Designing an antibody Fv against Arabidopsis PAP11

The target is probable plastid-lipid-associated protein 11, chloroplastic (PAP11), from Arabidopsis thaliana: CSIFANPAQRAKRKLLELISEEDRGLRTQKDPKKRDEIVNAIESMTVIGRSSITTDDSLSATWRLLWTTEKEQLFIIEKAGLFGTTAGDVLQVIDVNKRILNNVITFPPDGVFFVRSDIDIASPQRVNFRFNSAVLRGKNWELPLPPFGKGWFENVYMDGEIRVAKDIRGDYLIVDRAPYNWTESFV

The starting antibody Fv, numbered sequentially along each chain, is: VH: QVQLQESGPGLVKPSQTLSLTCTVSGYTFTSYYIHWVRQAPGQGLEWMGSINPSGGSTSYNQKFKDRLTISKDTSKNQVVLTMTNMDPVDTATYYCARDSGYDIFYYGMDVWGHGTLVTVSS VL: DIVMTQTPLSLPVTPGEPASISCRASQSVSSYLAWYQQKPGQAPRLLIYDASNRATGIPPRFSGSGYGTDFTLTINNIESEDAAYYFCQQYDNWPYTFGEGTKVEIK

Folding the sequences together gives this model.
């Protein structure tokens, strides 16, 4: 039992508090001061996570979006209501041993946007990815979309609860380990 | 027609602060990242940093981290480069350029401004 | 920083013939490499991205190849308008960095 949070736990708590009311990043898009506070907190996590290996087997998980600056994801989340639905959990499903990453945006009760990717470990903190296929699926239908694109992200901090990453364009991603496993078999 | 145009002073004295403005037109300002790249006379290109105009997220070349700020003014379709403590070695043509990327991907800088020469001299 | 080394720095060419410019990275950049053309007094023009994909409006005589550390820009059937400086740029890691440039000039 610890009476005092160590500096790493204090930095992590501050980051999670800063992002907790930001609607996964939608509010932050309109608040440069708040964005700068979160980015400064991410830089603290980067220093703490420096030298760690964030691409070992512990990266394999269902990760759930807490906060991002990535405009494409935020646009989809924000505009889901125009199509009669609300964006549910936004996920990254990673299996390092099978070398796959699946990006998932859920639209309850039956909708999903699902992107399959190959990955490779480029360094102790960097993952390269290449999209293989994309699917938009509803209750009784499925529309395959052409795959395209590739990139990388670096996990600058990772522990048993959260992962903090930045990508090739300088966007940030903060995710936690979902309390469930997501599988493609929801067809 | 997509256009980017740099504007600002052509001459700056050592130790002063440079402010350059990139004004864009012909496309939705918030849809594409803007980069700043400079080129000293007779020299190659040097990437300085970038901004996502949708949320103002920035990335900087660490070489400039203590004196460079990239900001935006959405109402004017402008990105602003501010660099403090200018030195004669910073004499260069400064370009803004649009990122042609899709989603989180970078596909190069497909549209560039004409560039503005900034001379740092007493 | 990833250092991009171009060879040659000057390349005299004969119209109608192919020319090649090499770009070597100091560490692997995978396929995250672009090529630009710059004529005197002008801004750079994007030719190739992702090592081998032509940008919009670029004639098919320009092609790129390579992976990892060694990349090549090939200009088939050189035309007089191709006289320019050519730069590679890696975007695998920050900061993004450019090669020194290759001056292509007509013999």
């Amino acid at each position: 039992c610890s009476i005092f949070a160590n500096p790493a736990q204090r930095a992590k708590r501050k980051l999670l508090e800063l992002i907790s009311e930001e609607d996964r990043g939608l509010r932050t898009q309109k608040d440069p001061k708040k964005r700068d506070e979160i980015v400064n907190a991410i830089e603290s996590m980067t220093v703490i996570g420096r030298s760690s290996i964030t691409t070992d087997d512990s990266l394999s998980a269902t990760w759930r979006l807490l906060w991002t600056t990535e405009k494409e994801q935020l646009f989809i989340i924000e505009k889901a209501g125009l199509f009669g639905t609300t964006a549910g959990d936004v996920l990254q499903v990673i299996d390092v041993n099978k070398r796959i990453l699946n990006n998932v945006i859920t639209f309850p009760p039956d909708g999903v946007f699902f992107v399959r990717s190959d990955i490779d470990i480029a360094s102790p903190q960097r993952v390269n990815f290449r999209f293989n296929s994309a699917v938009l699926r509803g209750k009784n239908w499925e529309l395959p979309l052409p795959p395209f694109g590739k990139g990388w992200f670096e996990n600058v901090y990772m522990d048993g609860e959260i992962r903090v990453a930045k990508d090739i364009r300088g966007d940030y991603l903060i995710v936690d380990r979902a309390p469930y496993n997501w599988t493609e078999s929801f067809v | 027609q997509v256009q980017l145009q740099e504007s600002g002073p052509g001459l700056v004295k050592p130790s002063q602060t440079l402010s350059l403005t990139c004004t864009v037109s012909g496309y939705t300002f918030t849809s594409y990242y803007i980069h700043w790249v400079r080129q000293a006379p007779g020299q190659g290109l040097e990437w300085m940093g970038s901004i996502n105009p949708s949320g103002g997220s920035t990335s900087y070349n660490q070489k400039f981290k203590d004196r460079l700020t990239i900001s935006k003014d959405t109402s004017k379709n402008q990105v602003v480069l501010t660099m403090t403590n200018m030195d004669p070695v910073d004499t260069a043509t400064y370009y803004c350029a649009r990122d042609s990327g899709y989603d989180i991907f970078y596909y190069g800088m497909d549209v560039w401004g004409h560039g503005t020469l900034v001379t740092v001299s007493s | 920083d990833i250092v991009m080394t171009q060879t040659p720095l000057s390349l005299p060419v004969t119209p109608g013939e192919p020319a090649s410019i090499s770009c070597r990275a100091s560490q692997s950049v995978s396929s995250y490499l672009a090529w630009y053309q710059q004529k005197p007094g002008q801004a750079p023009r994007l030719l190739i991205y992702d090592a081998s994909n032509r940008a919009t409006g670029i004639p098919p005589r320009f092609s790129g190849s390579g992976y990892g550390t060694d990349f090549t820009l090939t200009i088939n059937n050189i035309e007089s308008e191709d006289a320019a400086y050519y730069f590679c740029q890696q975007y695998d890691n920050w900061p993004y960095t450019f090669g020194e440039g290759t001056k292509v000039e007509i013999k």

All structures here are modeled, and every binding outcome is predicted from them rather than measured.

What happens when heavy S54D in CDR-H2 is combined with heavy D103G and I104L in CDR-H3? Computed binding stays just as poor, so the starting design remains the parent sequence. The substitutions move a negative charge between loops and reshape a hydrophobic side chain, but neither version docks reliably enough to show contacts.

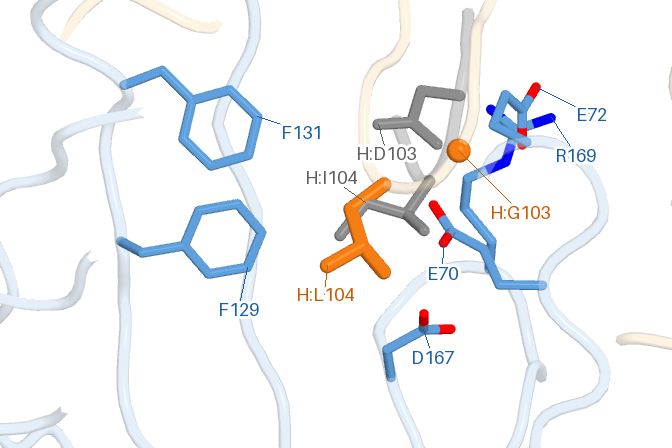
Heavy I104L and D103G near target Glu70, Phe129 and Arg169, with old side chains in gray, new ones in orange and target residues in blue. Only one of the repeated predictions is pictured each time, with dashes for its possible hydrogen bonds; the description keeps to bonds found in a majority of the models.

How does heavy I104L fare alongside heavy F105W? The prediction is no better, and the parent sequence stands. Tryptophan offers a broader ring in CDR-H3, yet the antibody still has no well-defined position on PAP11.

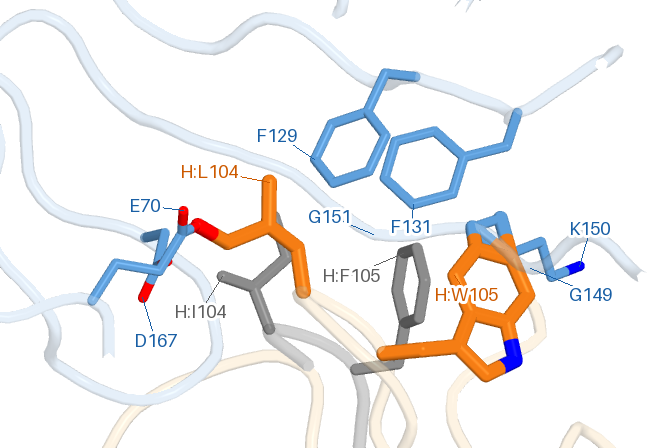
Heavy F105W and I104L beside target Phe129, Phe131, Lys150 and Asp167.

What if heavy I104L is paired with heavy S57D? This step comes out level in the prediction and is dropped. It adds a carboxylate to CDR-H2, but the docking is too uncertain to say what that charge would meet.

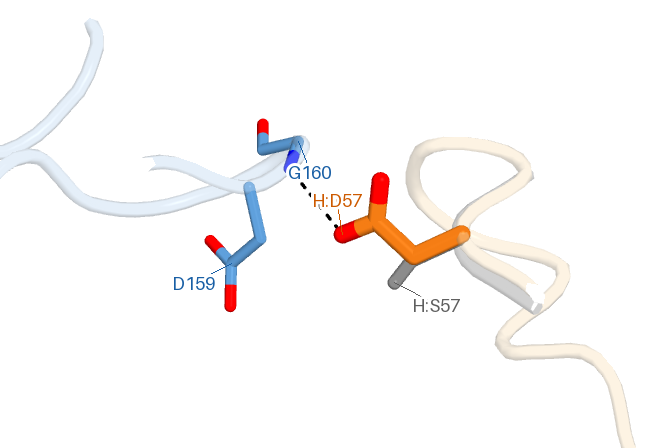
Heavy S57D near target Asp159 and Gly160, with the old binder overlaid on the new pose.

What do heavy D103R and I104F do together? They are expected to make no difference and are not kept. Reversing a charge in CDR-H3 and placing an aromatic ring beside it leaves the binding mode unresolved.

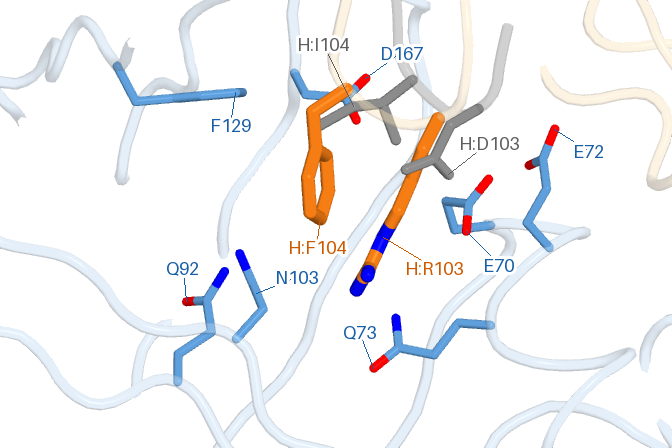
Heavy D103R and I104F among target Glu70, Glu72, Gln73 and Phe129.

How does the design respond to heavy Y102W with heavy I104L? Predicted binding remains equally weak, and the parent sequence is unchanged. Trading a phenol for a larger indole in CDR-H3 yields no dependable interface to interpret.

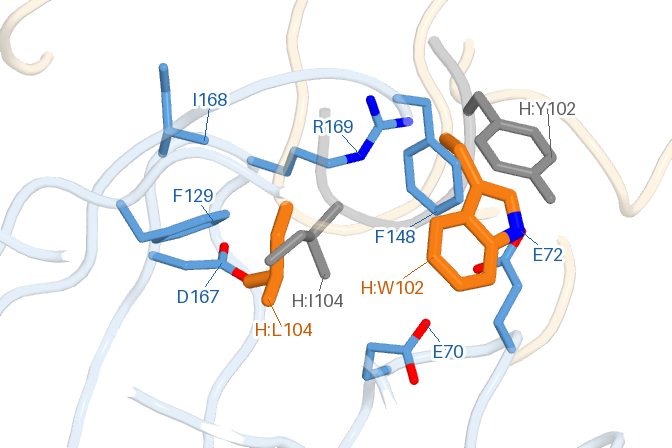
Heavy Y102W and I104L with target Glu72, Phe129, Phe148 and Arg169.

What if heavy I104L is joined by light S30D and S31D in CDR-L1? Computed binding goes up, and all three enter the parent sequence. The docking is still uncertain, so contacts cannot explain the gain. Since heavy I104L brings no benefit in the earlier combinations, the added negative charge on the light chain may matter, though no substitution is tested alone.

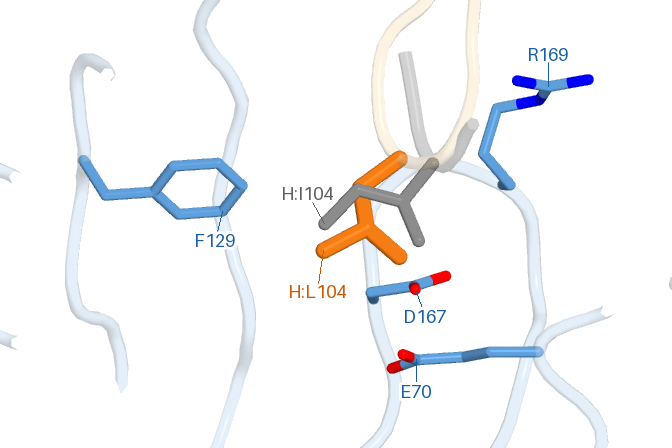
Heavy I104L amid target Glu70, Phe129, Asp167 and Arg169.

What follows from heavy L104W together with light D30S and D31S? The combination is expected to hurt and is discarded. Neither complex offers trustworthy contacts, so the cause could be the extra bulk in CDR-H3, the loss of the CDR-L1 charges, or both.

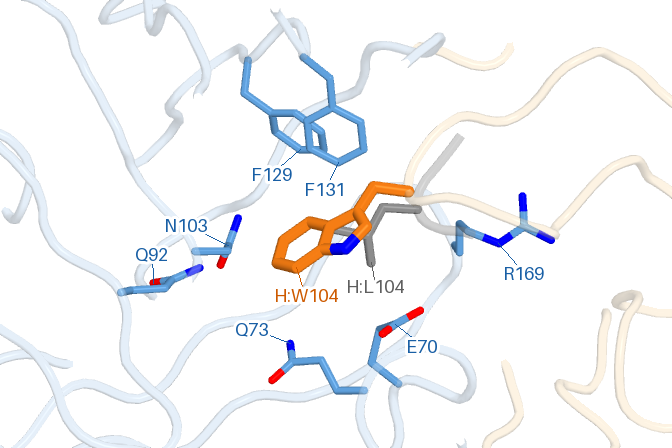
Heavy L104W near target Glu70, Gln73, Phe129 and Phe131.

What does heavy Y107S do on its own? It is predicted to diminish binding, so the tyrosine stays. Its ring might support the shape of CDR-H3 or meet the target, but the models are too unsettled to tell.

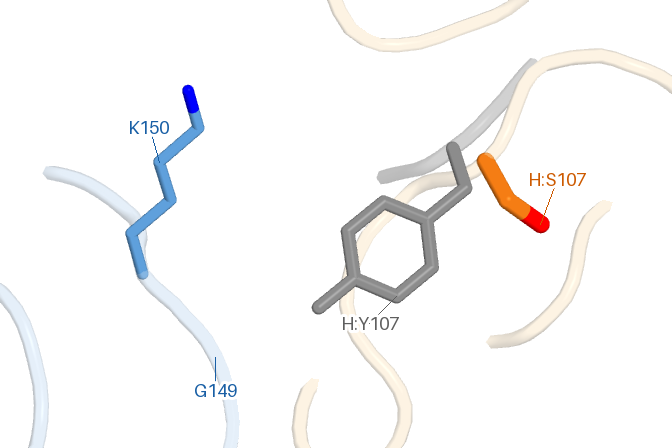
Heavy Y107S beside target Gly149 and Lys150.

How does the single substitution heavy D103Y fare? It comes out far ahead in the prediction and joins the parent sequence. The antibody now takes up a well-defined position. Heavy Tyr103 rests against target Glu70, Gln73, Phe129 and Phe131 and forms a hydrogen bond with target Asn103, while its backbone hydrogen-bonds to target Glu72 and Arg169.

This part of PAP11 mixes acidic and aromatic side chains. An aspartate would plausibly be repelled by the glutamates and costly to bury beside the phenylalanines, whereas tyrosine supplies an uncharged ring with a polar tip.

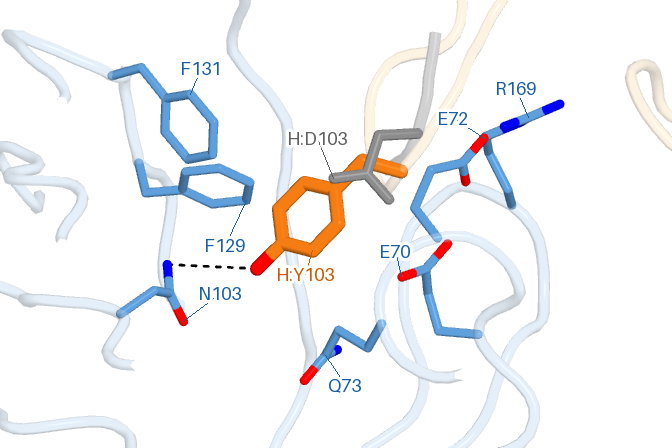
Heavy D103Y surrounded by target Glu70, Glu72, Gln73, Asn103, Phe129 and Phe131.

What happens when heavy Y103R accompanies light D30S and D31S? Computed binding goes down sharply, and the parent sequence is retained. In the parent sequence, heavy Tyr103 lies against the target phenylalanines, light Asp30 hydrogen-bonds to target Asn128, and light Asp31 forms a salt bridge with target Lys150. The variant gives up all three side chains and no longer docks convincingly. Any attraction between arginine and the target glutamates apparently cannot compensate.

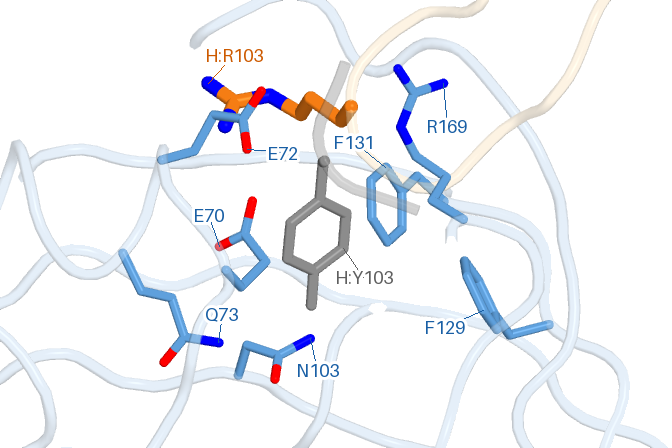
Heavy Y103R with target Glu70, Glu72, Phe129, Phe131 and Arg169.

And what of heavy Y103N with the same light D30S and D31S? This step falls far behind in the prediction and is set aside, with the defined binding mode again lost. Asparagine can form hydrogen bonds but lacks tyrosine's broad packing surface, and serine cannot form a salt bridge with target Lys150. The heavy and light chain effects cannot be separated here.

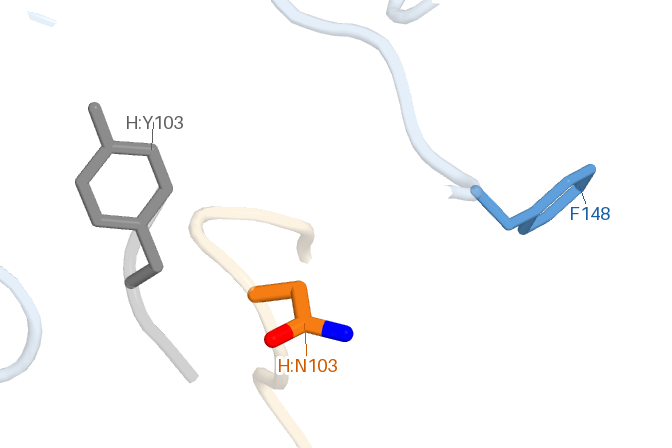
Heavy Y103N near target Phe148, with the old binder superimposed on the new pose.

What is the effect of heavy T30D in CDR-H1 plus heavy S57Y in CDR-H2? The pair is expected to hurt slightly and is not adopted. Heavy residue 30 only grazes target Lys71 in either form. Heavy Ser57 meets target Thr69, while tyrosine also reaches target Arg35, Val39 and Trp67. Among other shifts, however, heavy Tyr103 loses its packing against target Phe129 and Phe131. That loss may outweigh the wider CDR-H2 contact, though either substitution could be responsible.

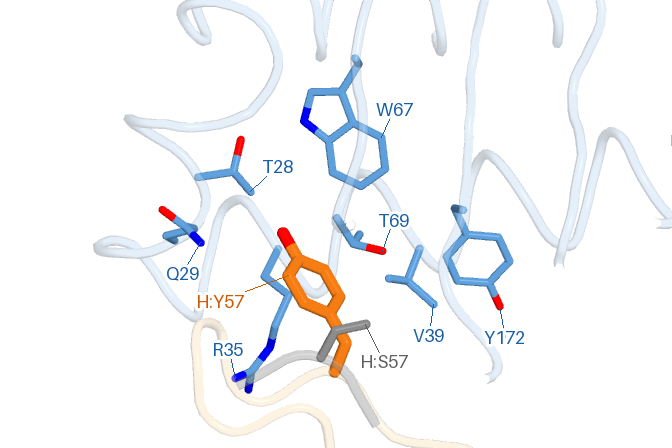
Heavy S57Y beside target Arg35, Val39, Trp67 and Thr69.

What comes of combining heavy S57Y, S59N and Y103W with light D92N? Together they are predicted to boost binding slightly, and all four pass into the parent sequence. Heavy Tyr57 again spreads over target Arg35, Val39, Trp67 and Thr69. Heavy Asn59 hydrogen-bonds to target Lys166, which the shorter serine hardly reaches. Heavy Trp103 keeps the backbone hydrogen bonds but lies against target Glu72, Gln73, Ile76 and Phe113, giving up tyrosine's contacts with target Glu70, Asn103, Phe129 and Phe131.

In CDR-L3, light Asn92 replaces a salt bridge to target Arg126 with a hydrogen bond and retains its backbone bond there. Elsewhere, light Asp50 loses its salt bridge to target Lys150, heavy Leu104 leaves target Phe153, and light Trp94 leaves target Lys166. These trades may explain why the gain is small, and no single substitution can claim it.

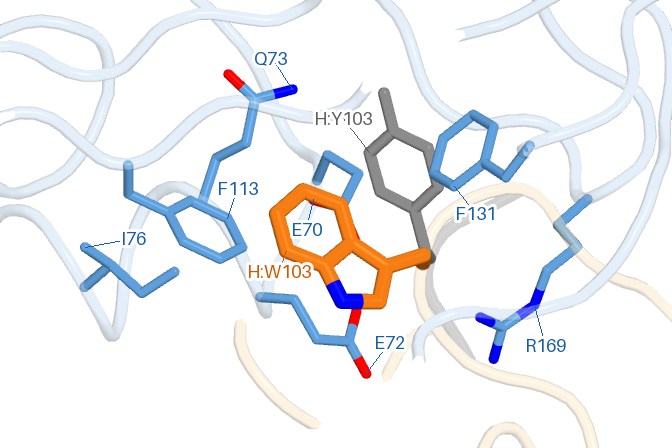
Heavy Y103W among target Glu72, Gln73, Ile76, Phe113 and Arg169.

How do heavy Y102D and W103Y change the picture? Computed binding goes down, and neither is kept. Heavy Tyr102 lies against target Glu72, so aspartate brings two negative charges close together. The restored heavy Tyr103 only brushes the target, and heavy Asp99 loses its salt bridge to target Arg169. Because tyrosine sits well at heavy position 103 in an earlier parent sequence, a loop disturbed by the new aspartate is a reasonable inference.

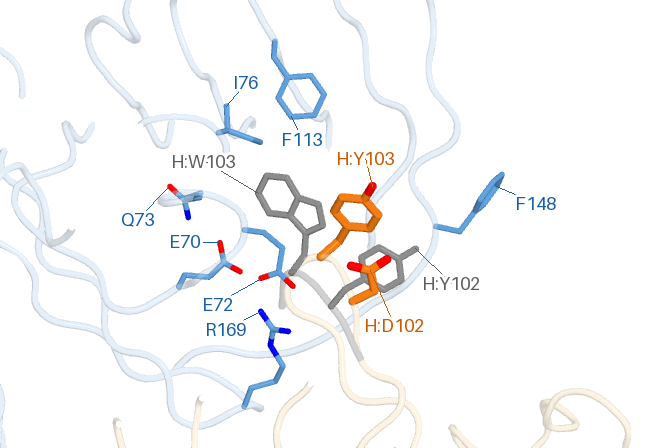
Heavy Y102D and W103Y near target Glu72, Gln73, Ile76 and Arg169.

What if heavy Y102D comes with heavy N59S instead? The design comes out behind in the prediction, leaving the parent sequence in place. Heavy Ser59 loses the hydrogen bond to target Lys166, and heavy Asp102 makes only glancing contact with target Glu72 and Arg169. Target Arg169 loses its links to heavy Asp99 and the heavy Trp103 backbone. Both steps containing heavy Y102D break the same salt bridge, which suggests that aspartate suits this position poorly, although neither isolates it.

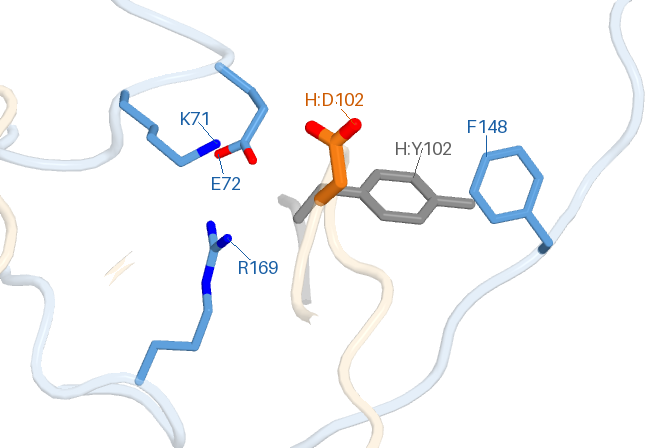
Heavy Y102D with target Lys71, Glu72, Phe148 and Arg169.

The best design overall carries heavy S57Y, S59N, D103W and I104L with light S30D, S31D and D92N. It has a confidently modeled interface and is predicted to bind far better than the start.

Its sequence is: VH: QVQLQESGPGLVKPSQTLSLTCTVSGYTFTSYYIHWVRQAPGQGLEWMGSINPSGGYTNYNQKFKDRLTISKDTSKNQVVLTMTNMDPVDTATYYCARDSGYWLFYYGMDVWGHGTLVTVSS VL: DIVMTQTPLSLPVTPGEPASISCRASQSVDDYLAWYQQKPGQAPRLLIYDASNRATGIPPRFSGSGYGTDFTLTINNIESEDAAYYFCQQYNNWPYTFGEGTKVEIK

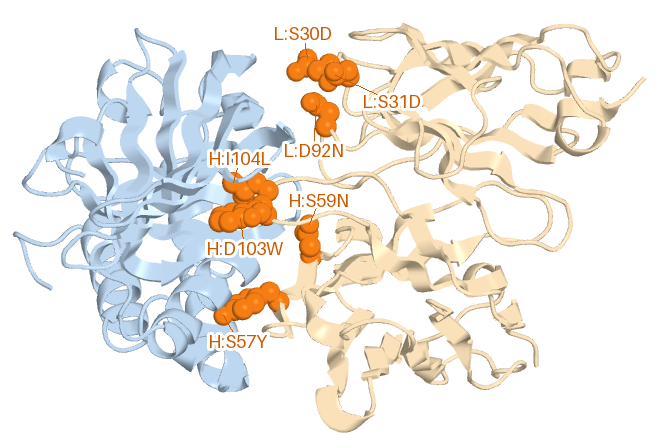
The whole final complex, with the target in pale blue, the binder in pale orange and side chains that differ from the start as orange spheres.

Against PAP11, the predictions favor an aromatic, largely hydrophobic CDR-H3. The clearest evidence is at heavy position 103, where tyrosine alone gives a large computed gain and tryptophan serves in the best design. Around it, heavy Tyr102 meets target Glu72, heavy Leu104 and Phe105 cover target Phe129 and nearby residues, and heavy Asp99 pairs with target Arg169. Tyrosine is also preferred to serine at heavy position 107.

In the surrounding loops, the modeled preferences rest on combined substitutions: aspartates at light positions 30 and 31 facing target Asn128 and Lys150, tyrosine at heavy position 57 against target Trp67, and asparagines at heavy position 59 and light position 92 for target Lys166 and Arg126. The unchanged heavy Tyr33 adds aromatic packing on target Lys71 and Arg169, as light Tyr32 and Trp94 do on target Trp152 and Ile168.

The predictions argue against aspartate at heavy position 102 or 103, near target Glu70 and Glu72, and against removing the ring at heavy position 103 together with the CDR-L1 charges. They also suggest caution when new contacts in one loop come with looser packing in CDR-H3.